Target, a bacterial winged helix-turn-helix transcriptional regulator: MDSPLHTYKAEFFKTLGHPLRLAILDALRVGPLSVTELQTVTKADQSMLSQHLGRLRHMNFVTPRREGTTIFYQVQDQQVYQFLDLARLIYGRQLKRSEAILSELEQNQ

Starting binder, an antibody Fv: VH: QITLKESGPTLVKPTQTLTLTCTVSGFSLTSFEVHWIRQPPGKALEWLGVIWTNGGADYNAAFMSRLTITKDNSKNQVVLTMNNMDPVDTATYYCARANDYGLGLDYWGQGTLVTVSS VL: DIQMTQSPSSLSASVGDRVTITCKASQDIDSFVAWYQQKPGKAPKLLIYDADKLETGVPDRFSGSGYGTDFTFTISSLQPEDIATYFCQQLNNAPFTFGQGTKLEIK

A model of the two together, with the target as the first chain:
């Protein structure tokens, strides 16, 4: 039996669980960017960028808005960055442990 | 209350110039772009052009040689001018406002039927 | 120019049926499609913008989906007042072209 809230939470995390989607969110920390600006920063081709922007938009992480002839994407709720920053802190500790283990292995050759 | 209303002649002779005025209320032309669309009787909607908030315009290439869209922000008026009218230009002409996101036309005028006939 | 190919051109369905109309863009337009309802003698009415955002005051039996080039408009349970012609429009870049329309009738 699927809880609607558990299903929504799962989709929320799945949406964040992709390198390009995280790169898009990071690029938007400075403010709204056009698709062309996002292509430049992420180095993704238009087809891939379009697909991943669609997934972020579907889950309301980003929203498009036209300013003159250009459409810009912006983050819907800036609190997503507090969440991502906390995740980075946790993941960073795991990386430091892995580096320590690798350093020990290299010293024991 | 947001409204748009098209006004101008309903009958035009071939080769004459059509001038339609869209009078808007309830929003500022400095904040929202306005589009012109036409619909021949019983046919599909046909996008003509847009006037952006900064006064620039973009046009459907099929009409670009004879179509001009201008506005007067202080008078709340957007003006469509189409030269060299032909019977195939017979249609209902609408002006419409883009929404806050610029990703849909959320308010339309009632439209005005323009007949081009000898 | 971006062409919007809408199908079907006409559709007949019964009250309570699920109705689906599609639009295909000739190139990638992200989510920048709007859907309109037009009743005879009236101006079009915006129902859906940005592919899947419901316009204020529009009943939730109307929905949209899609991204890129393939877009779908759905009425989950057809009502008698939904008799109209439906149009899609791309708003990616000018010219902001419309599909040819789908005339919806009740059996």
């Amino acid at each position: 039996m699927d809880s609607p809230l558990h299903t929504y939470k799962a989709e929320f995390f799945k949406t964040l669980g992709h390198p390009l989607r995280l790169a898009i969110l990071d690029a938007l920390r400075v403010g709204p960017l056009s698709v062309t600006e996002l292509q430049t920063v992420t180095k993704a081709d238009q087809s891939m960028l379009s697909q991943h922007l669609g997934r972020l938009r579907h889950m309301n992480f980003v929203t498009p808005r036209r300013e003159g002839t250009t459409i810009f994407y912006q983050v819907q709720d800036q609190q997503v960055y507090q969440f991502l920053d906390l995740a980075r802190l946790i993941y960073g500790r795991q990386l430091k442990r892995s580096e320590a283990i690798l350093s020990e292995l290299e010293q024991n050759q | 209350q947001i409204t748009l209303k098209e006004s101008g002649p309903t009958l035009v002779k071939p080769t004459q110039t059509l001038t339609l005025t869209c009078t808007v209320s309830g929003f500022s032309l400095t904040s929202f772009e306005v589009h012109w669309i036409r619909q021949p009787p019983g046919k599909a909607l046909e996008w003509l052009g847009v006037i952006w908030t900064n006064g620039g315009a973009d046009y459907n290439a099929a009409f670009m040689s004879r179509l001009t869209i201008t506005k007067d922000n202080s008078k709340n008026q957007v003006v469509l001018t189409m030269n060299n009218m032909d019977p195939v230009d017979t249609a209902t002409y609408y002006c419409a406002r883009a929404n806050d996101y610029g990703l849909g036309l959320d308010y339309w005028g009632q439209g005005t039927l323009v007949t081009v006939s000898s | 120019d971006i062409q919007m190919t809408q199908s079907p051109s006409s559709l007949s369905a019964s009250v309570g049926d699920r109705v689906t109309i599609t639009c295909k863009a000739s190139q990638d337009i992200d989510s920048f499609v709007a859907w309109y309802q037009q009743k005879p003698g009236k101006a079009p009415k915006l129902l859906i913008y940005d592919a899947d955002k419901l316009e204020t005051g529009v009943p939730d039996r109307f929905s949209g989906s899609g991204y890129g080039t393939d877009f779908t408009f759905t009425i989950s349970s057809l009502q008698p007042e939904d008799i109209a012609t439906y149009f899609c429009q791309q708003l990616n870049n000018a010219p902001f072209t419309f599909g040819q329309g789908t005339k919806l009738e009740i059996k």

The site spans the target's helical residues S50, L53, G54, R57 and H58, strand residues T63 to R66, I71 and Y73, and loop residues N60, G68 and T69. Binder residues carry H: (heavy) or L: (light), target residues have no prefix, and numbering is sequential along each chain. All structures and binding effects here are computed estimates that await experimental testing.

Problem 1. If H:L103→Y/L:D52→Q/L:L91→Q were the only changes from the start, would binding stay the same?

Solution. No, predicted binding falls sharply, and the start remains the current lead. Originally H:L103 rests against P64, L:D52 forms a salt bridge with R57, and the L:L91 backbone hydrogen-bonds to R66. The variant cannot be placed reliably, and no single swap can be blamed.

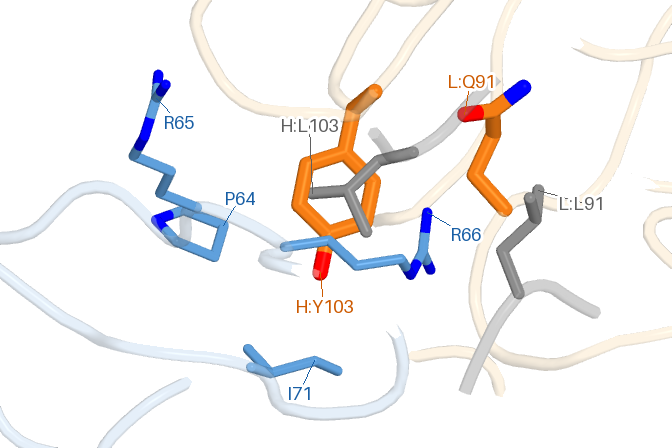
H:L103→Y/L:L91→Q near P64, R65 and R66, with old side chains gray, new ones orange and target residues blue. Only one of the repeated predictions is pictured each time, with dashes for its possible hydrogen bonds; the discussion ignores those that don't recur across predictions.

Problem 2. Consider L:D30→S in CDR-L1. Does it raise, lower or preserve binding?

Solution. It raises predicted binding greatly and becomes the current lead. Aspartate hydrogen-bonds to S50 and Y73, whereas serine only grazes them, and L:S31 loses its bond to R57. These losses do not explain the gain; perhaps burying a charge here costs more than its bonds repay.

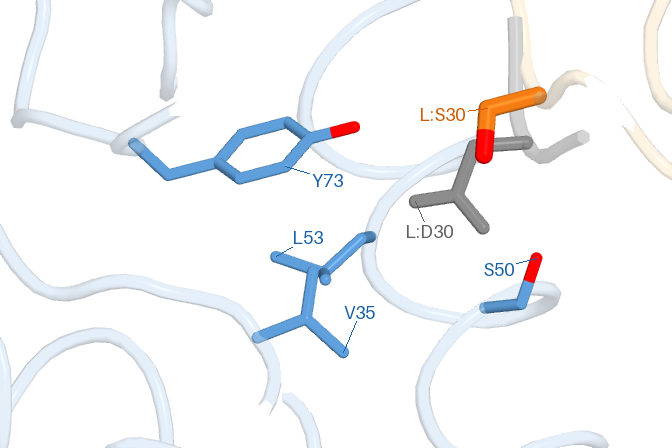
L:D30→S near S50 and Y73.

Problem 3. Say whether H:W52→I/L:D50→E/L:D52→Q hurts or helps binding.

Solution. It hurts badly in the prediction. L:E50 keeps the salt bridge to R57, but L:Q52 loses its own. Isoleucine only brushes G68, where tryptophan covers R66, G68 and T69. Either loss may matter, and new contacts elsewhere apparently fail to compensate.

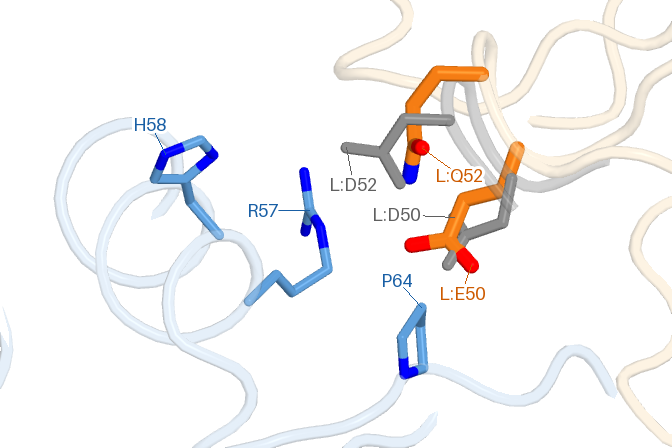
L:D50→E/L:D52→Q near R57, H58 and P64.

Problem 4. Would the CDR-L2 variant L:D50→Y outcompete the current lead?

Solution. No, it is predicted to lose heavily. Aspartate pairs with R57 and lies against P64, while the variant finds no dependable pose. A bulky, neutral ring removes the charge pairing and may crowd the site.

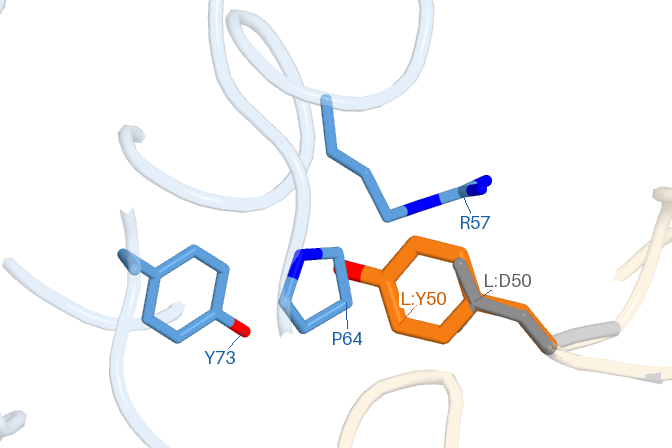
L:D50→Y overlaid on the earlier pose, near R57, P64 and Y73.

Problem 5. If L:D28→P in CDR-L1 were the only difference from the current lead, would binding stay the same?

Solution. Yes, predicted binding is about the same, and the swap is not kept. The hydrogen bond to S50 disappears while L:S31 regains one to R57, so the former seems dispensable or offset.

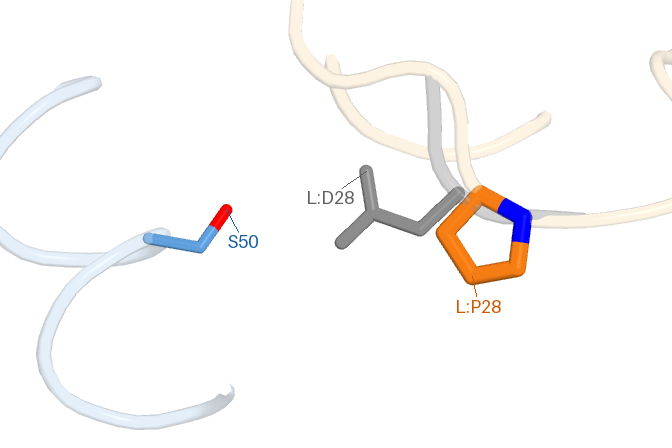
L:D28→P beside S50.

Problem 6. Consider H:D58→S in CDR-H2. Does binding rise, fall or hold?

Solution. Predicted binding rises, and this becomes the current lead. Both residues merely skim T69, so contacts do not explain the improvement. Shedding an unpaired charge at the rim may help.

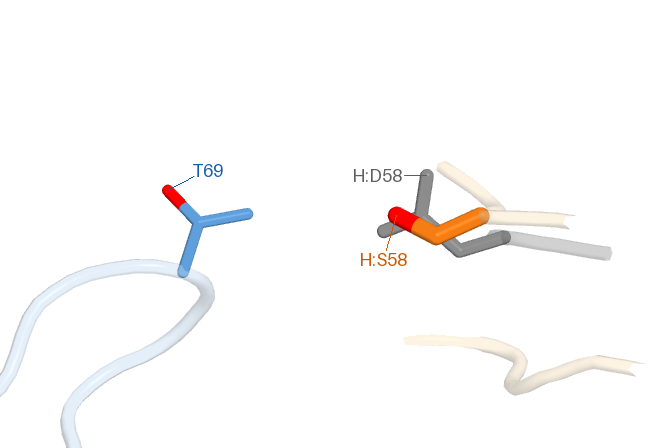
H:D58→S beside T69.

Problem 7. Say whether L:S30→V hurts or helps.

Solution. It hurts modelled binding, so serine stays. Both make only glancing contact with S50 and Y73, but with valine the framework residue L:Y67 stops packing against S50. A branched, nonpolar side chain may disturb this corner.

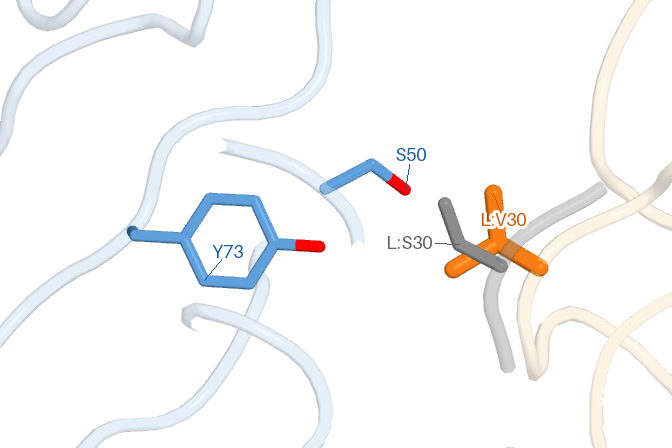
L:S30→V near S50 and Y73.

Problem 8. Would H:Y101→T in CDR-H3 outcompete the current lead?

Solution. Plausibly not; they are evenly matched in the prediction, and tyrosine stays. Threonine gives up packing against R65 but retains the backbone-to-backbone hydrogen bond with R66, suggesting that the ring adds little.

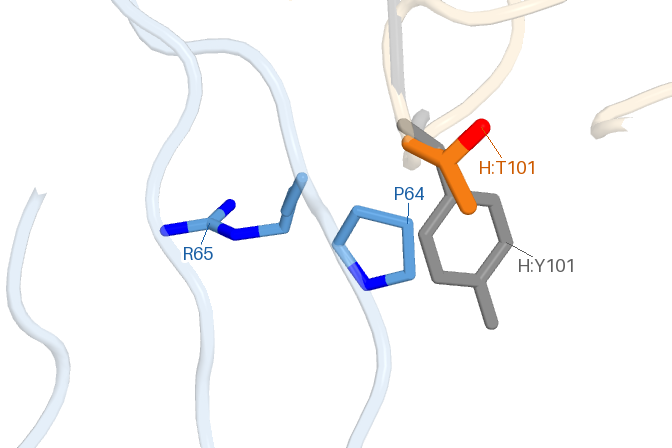
H:Y101→T near P64 and R65.

Problem 9. With L:F96→I in CDR-L3 as the only difference, would binding remain the same?

Solution. No, computed binding drops steeply. Phenylalanine lies against R66, and the variant has no trustworthy placement. A flat aromatic face probably supports arginine in a way that branched isoleucine cannot.

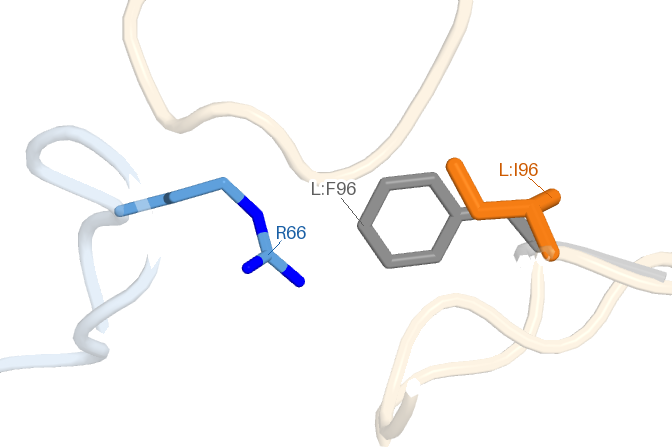
L:F96→I overlaid on the earlier pose, beside R66.

Problem 10. Consider L:D50→Y on the current lead, which now carries H:S58. Does it raise, lower or preserve binding?

Solution. It again lowers predicted binding greatly. L:D50 holds R57 through a salt bridge and a backbone hydrogen bond, and with tyrosine no convincing complex emerges. The heavy-chain swap apparently does not relax this position's demands.

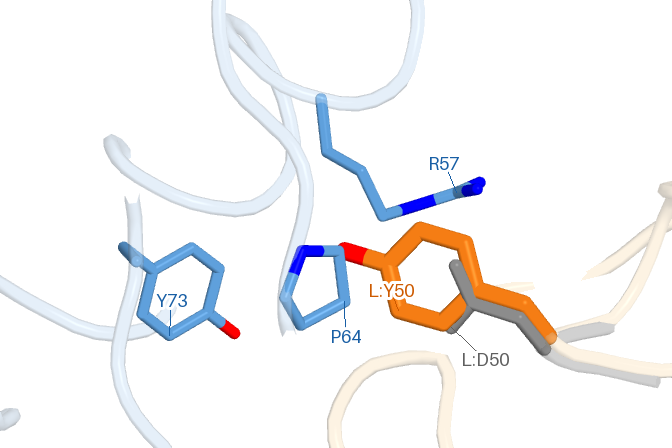
L:D50→Y overlaid on the earlier pose, beside R57, P64 and Y73.

Problem 11. Say whether H:D100→P/H:Y101→N/L:S31→T hurts or helps.

Solution. It is predicted to hurt severely. Proline loses the backbone hydrogen bond to R65, and L:T31 touches R57 without serine's hydrogen bond. H:N101 keeps the R66 bond and trades R65 packing for a bond to the P64 backbone. Proline's constrained backbone is a suspect, but this round does not isolate it.

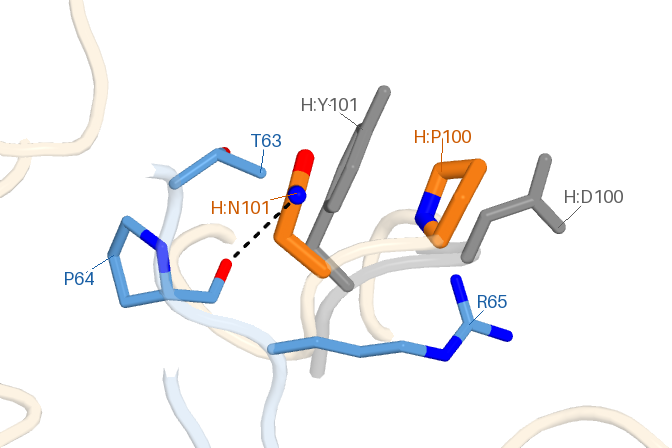
H:D100→P/H:Y101→N near T63, P64 and R65.

Problem 12. Would L:K53→T in CDR-L2 outcompete the current lead?

Solution. No, it is expected to lose. Threonine replaces a positive charge near R57 with a hydrogen bond to it, which looks attractive. However, L:S31 stops packing against R57, and the contacts do not clearly explain the net loss.

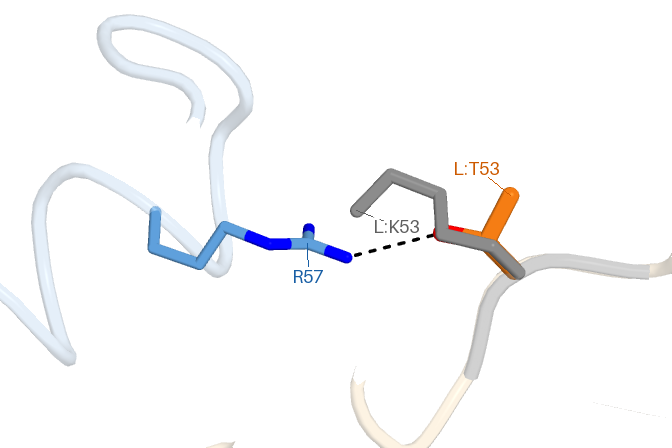
L:K53→T beside R57.

Problem 13. If H:W52→Y/L:F32→W/L:N92→E were the only changes, would binding stay the same?

Solution. No, predicted binding is far weaker. In the current lead, H:W52 covers R66, G68 and T69, L:F32 sits against P64 and I71, and the L:N92 backbone bonds to R66. The variant's placement is uncertain, leaving the cause unresolved.

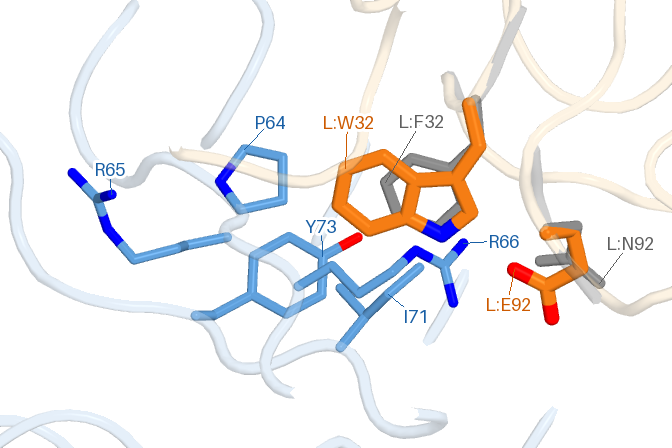
L:F32→W/L:N92→E overlaid on the earlier pose, near P64, R66 and I71.

Problem 14. Consider H:W52→P in CDR-H2. Does it raise, lower or preserve binding?

Solution. It roughly preserves computed binding and is not kept. Of tryptophan's partners, proline retains only G68. R66 exchanges its bonds to the L:L91 and L:N92 backbones for a salt bridge with H:E33 and a hydrogen bond with H:H35, which may compensate.

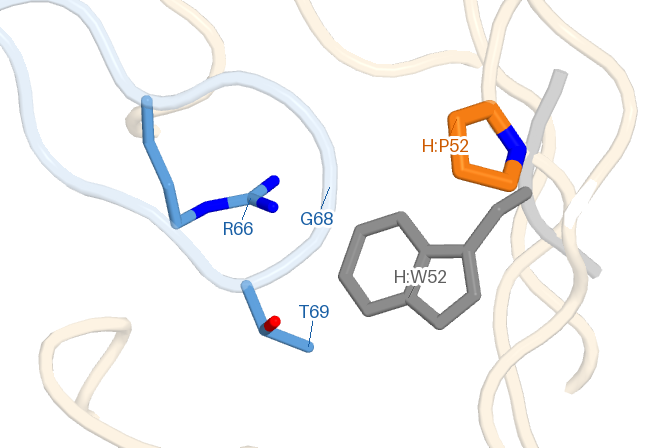
H:W52→P near R66, G68 and T69.

Problem 15. Say whether H:D100→E/L:D50→N/L:L91→Y hurts or helps.

Solution. It hurts predicted binding greatly. The original residues bond to R65, R57 and R66 respectively, and the variant yields no reliable arrangement. Asparagine cannot supply the L:D50 salt bridge, though the other swaps may also contribute.

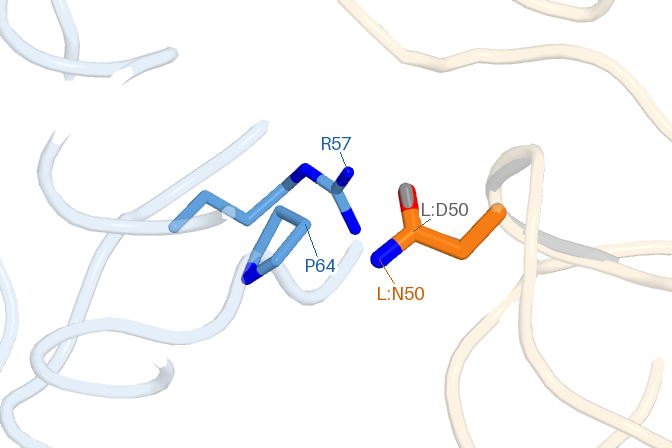
L:D50→N overlaid on the earlier pose, near R57 and P64.

Problem 16. Would L:F96→H outcompete the current lead?

Solution. No, it is predicted to trail far behind, with no credible pose. Histidine is aromatic but smaller and more polar, so R66 seems to favor phenylalanine's broader nonpolar face.

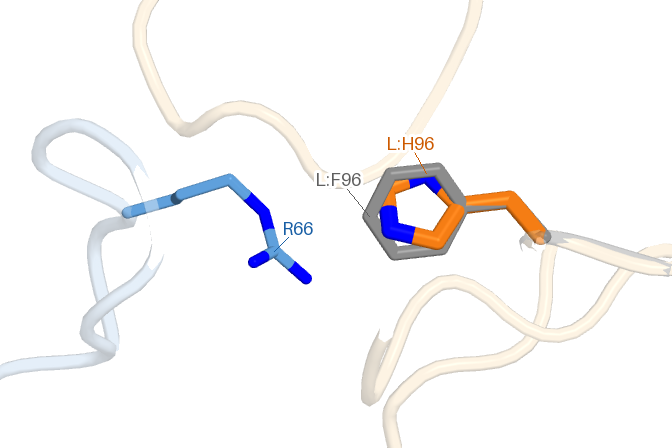
L:F96→H overlaid on the earlier pose, beside R66.

Problem 17. If H:E33→D/L:D52→E/L:K53→Q were the only differences, would binding remain the same?

Solution. No, predicted binding increases, and this becomes the current lead. In CDR-H1, H:D33 grazes R66 as glutamate does. L:E52 trades the R57 salt bridge for a hydrogen bond to the target's H58. L:Q53 removes a like charge beside R57, rests against it and bonds to N60. Together these gains may outweigh R57's lost contacts with L:S31 and the L:D50 backbone, but no swap earns individual credit.

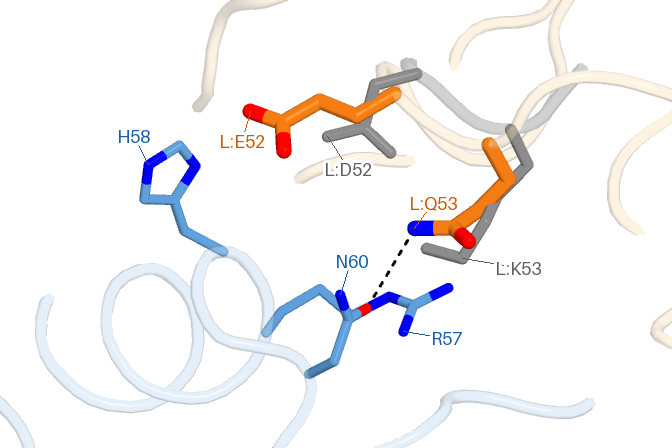
L:D52→E/L:K53→Q near R57, H58 and N60.

The best design overall, predicted to bind far better than the start, carries H:E33→D/H:D58→S/L:D30→S/L:D52→E/L:K53→Q: VH: QITLKESGPTLVKPTQTLTLTCTVSGFSLTSFDVHWIRQPPGKALEWLGVIWTNGGASYNAAFMSRLTITKDNSKNQVVLTMNNMDPVDTATYYCARANDYGLGLDYWGQGTLVTVSS VL: DIQMTQSPSSLSASVGDRVTITCKASQDISSFVAWYQQKPGKAPKLLIYDAEQLETGVPDRFSGSGYGTDFTFTISSLQPEDIATYFCQQLNNAPFTFGQGTKLEIK

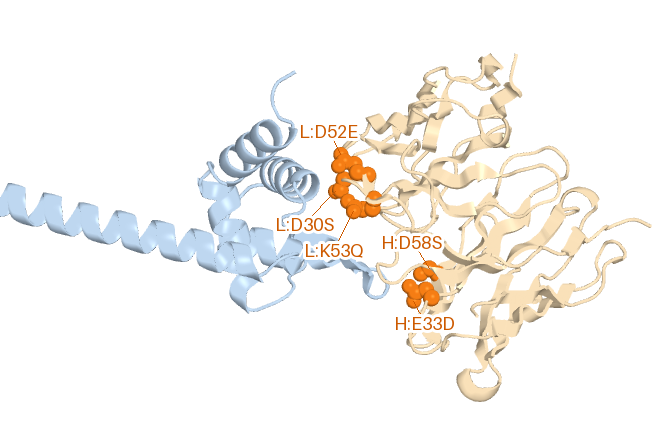
The final complex, with the target pale blue, the binder pale orange and side chains changed from the start as orange spheres.

The predictions favor a binder built around the target's R57 and R66, with aspartate at L:50 pairing with the first and phenylalanine at L:96 against the second. Backbone hydrogen bonds from H:100 to H:102, L:91 and L:92 hold the R65–R66 strand, while nonpolar L:F32 and H:L103 cover P64. The rings at H:52 and H:101 look more negotiable.

Around this core, the predictions favor small, neutral serine at L:30 and H:58, and L:E52 with L:Q53 and H:D33 as a set. They disfavor tyrosine at L:50, isoleucine or histidine at L:96, aspartate or valine at L:30, and threonine at L:53, even where such a residue offers an extra hydrogen bond.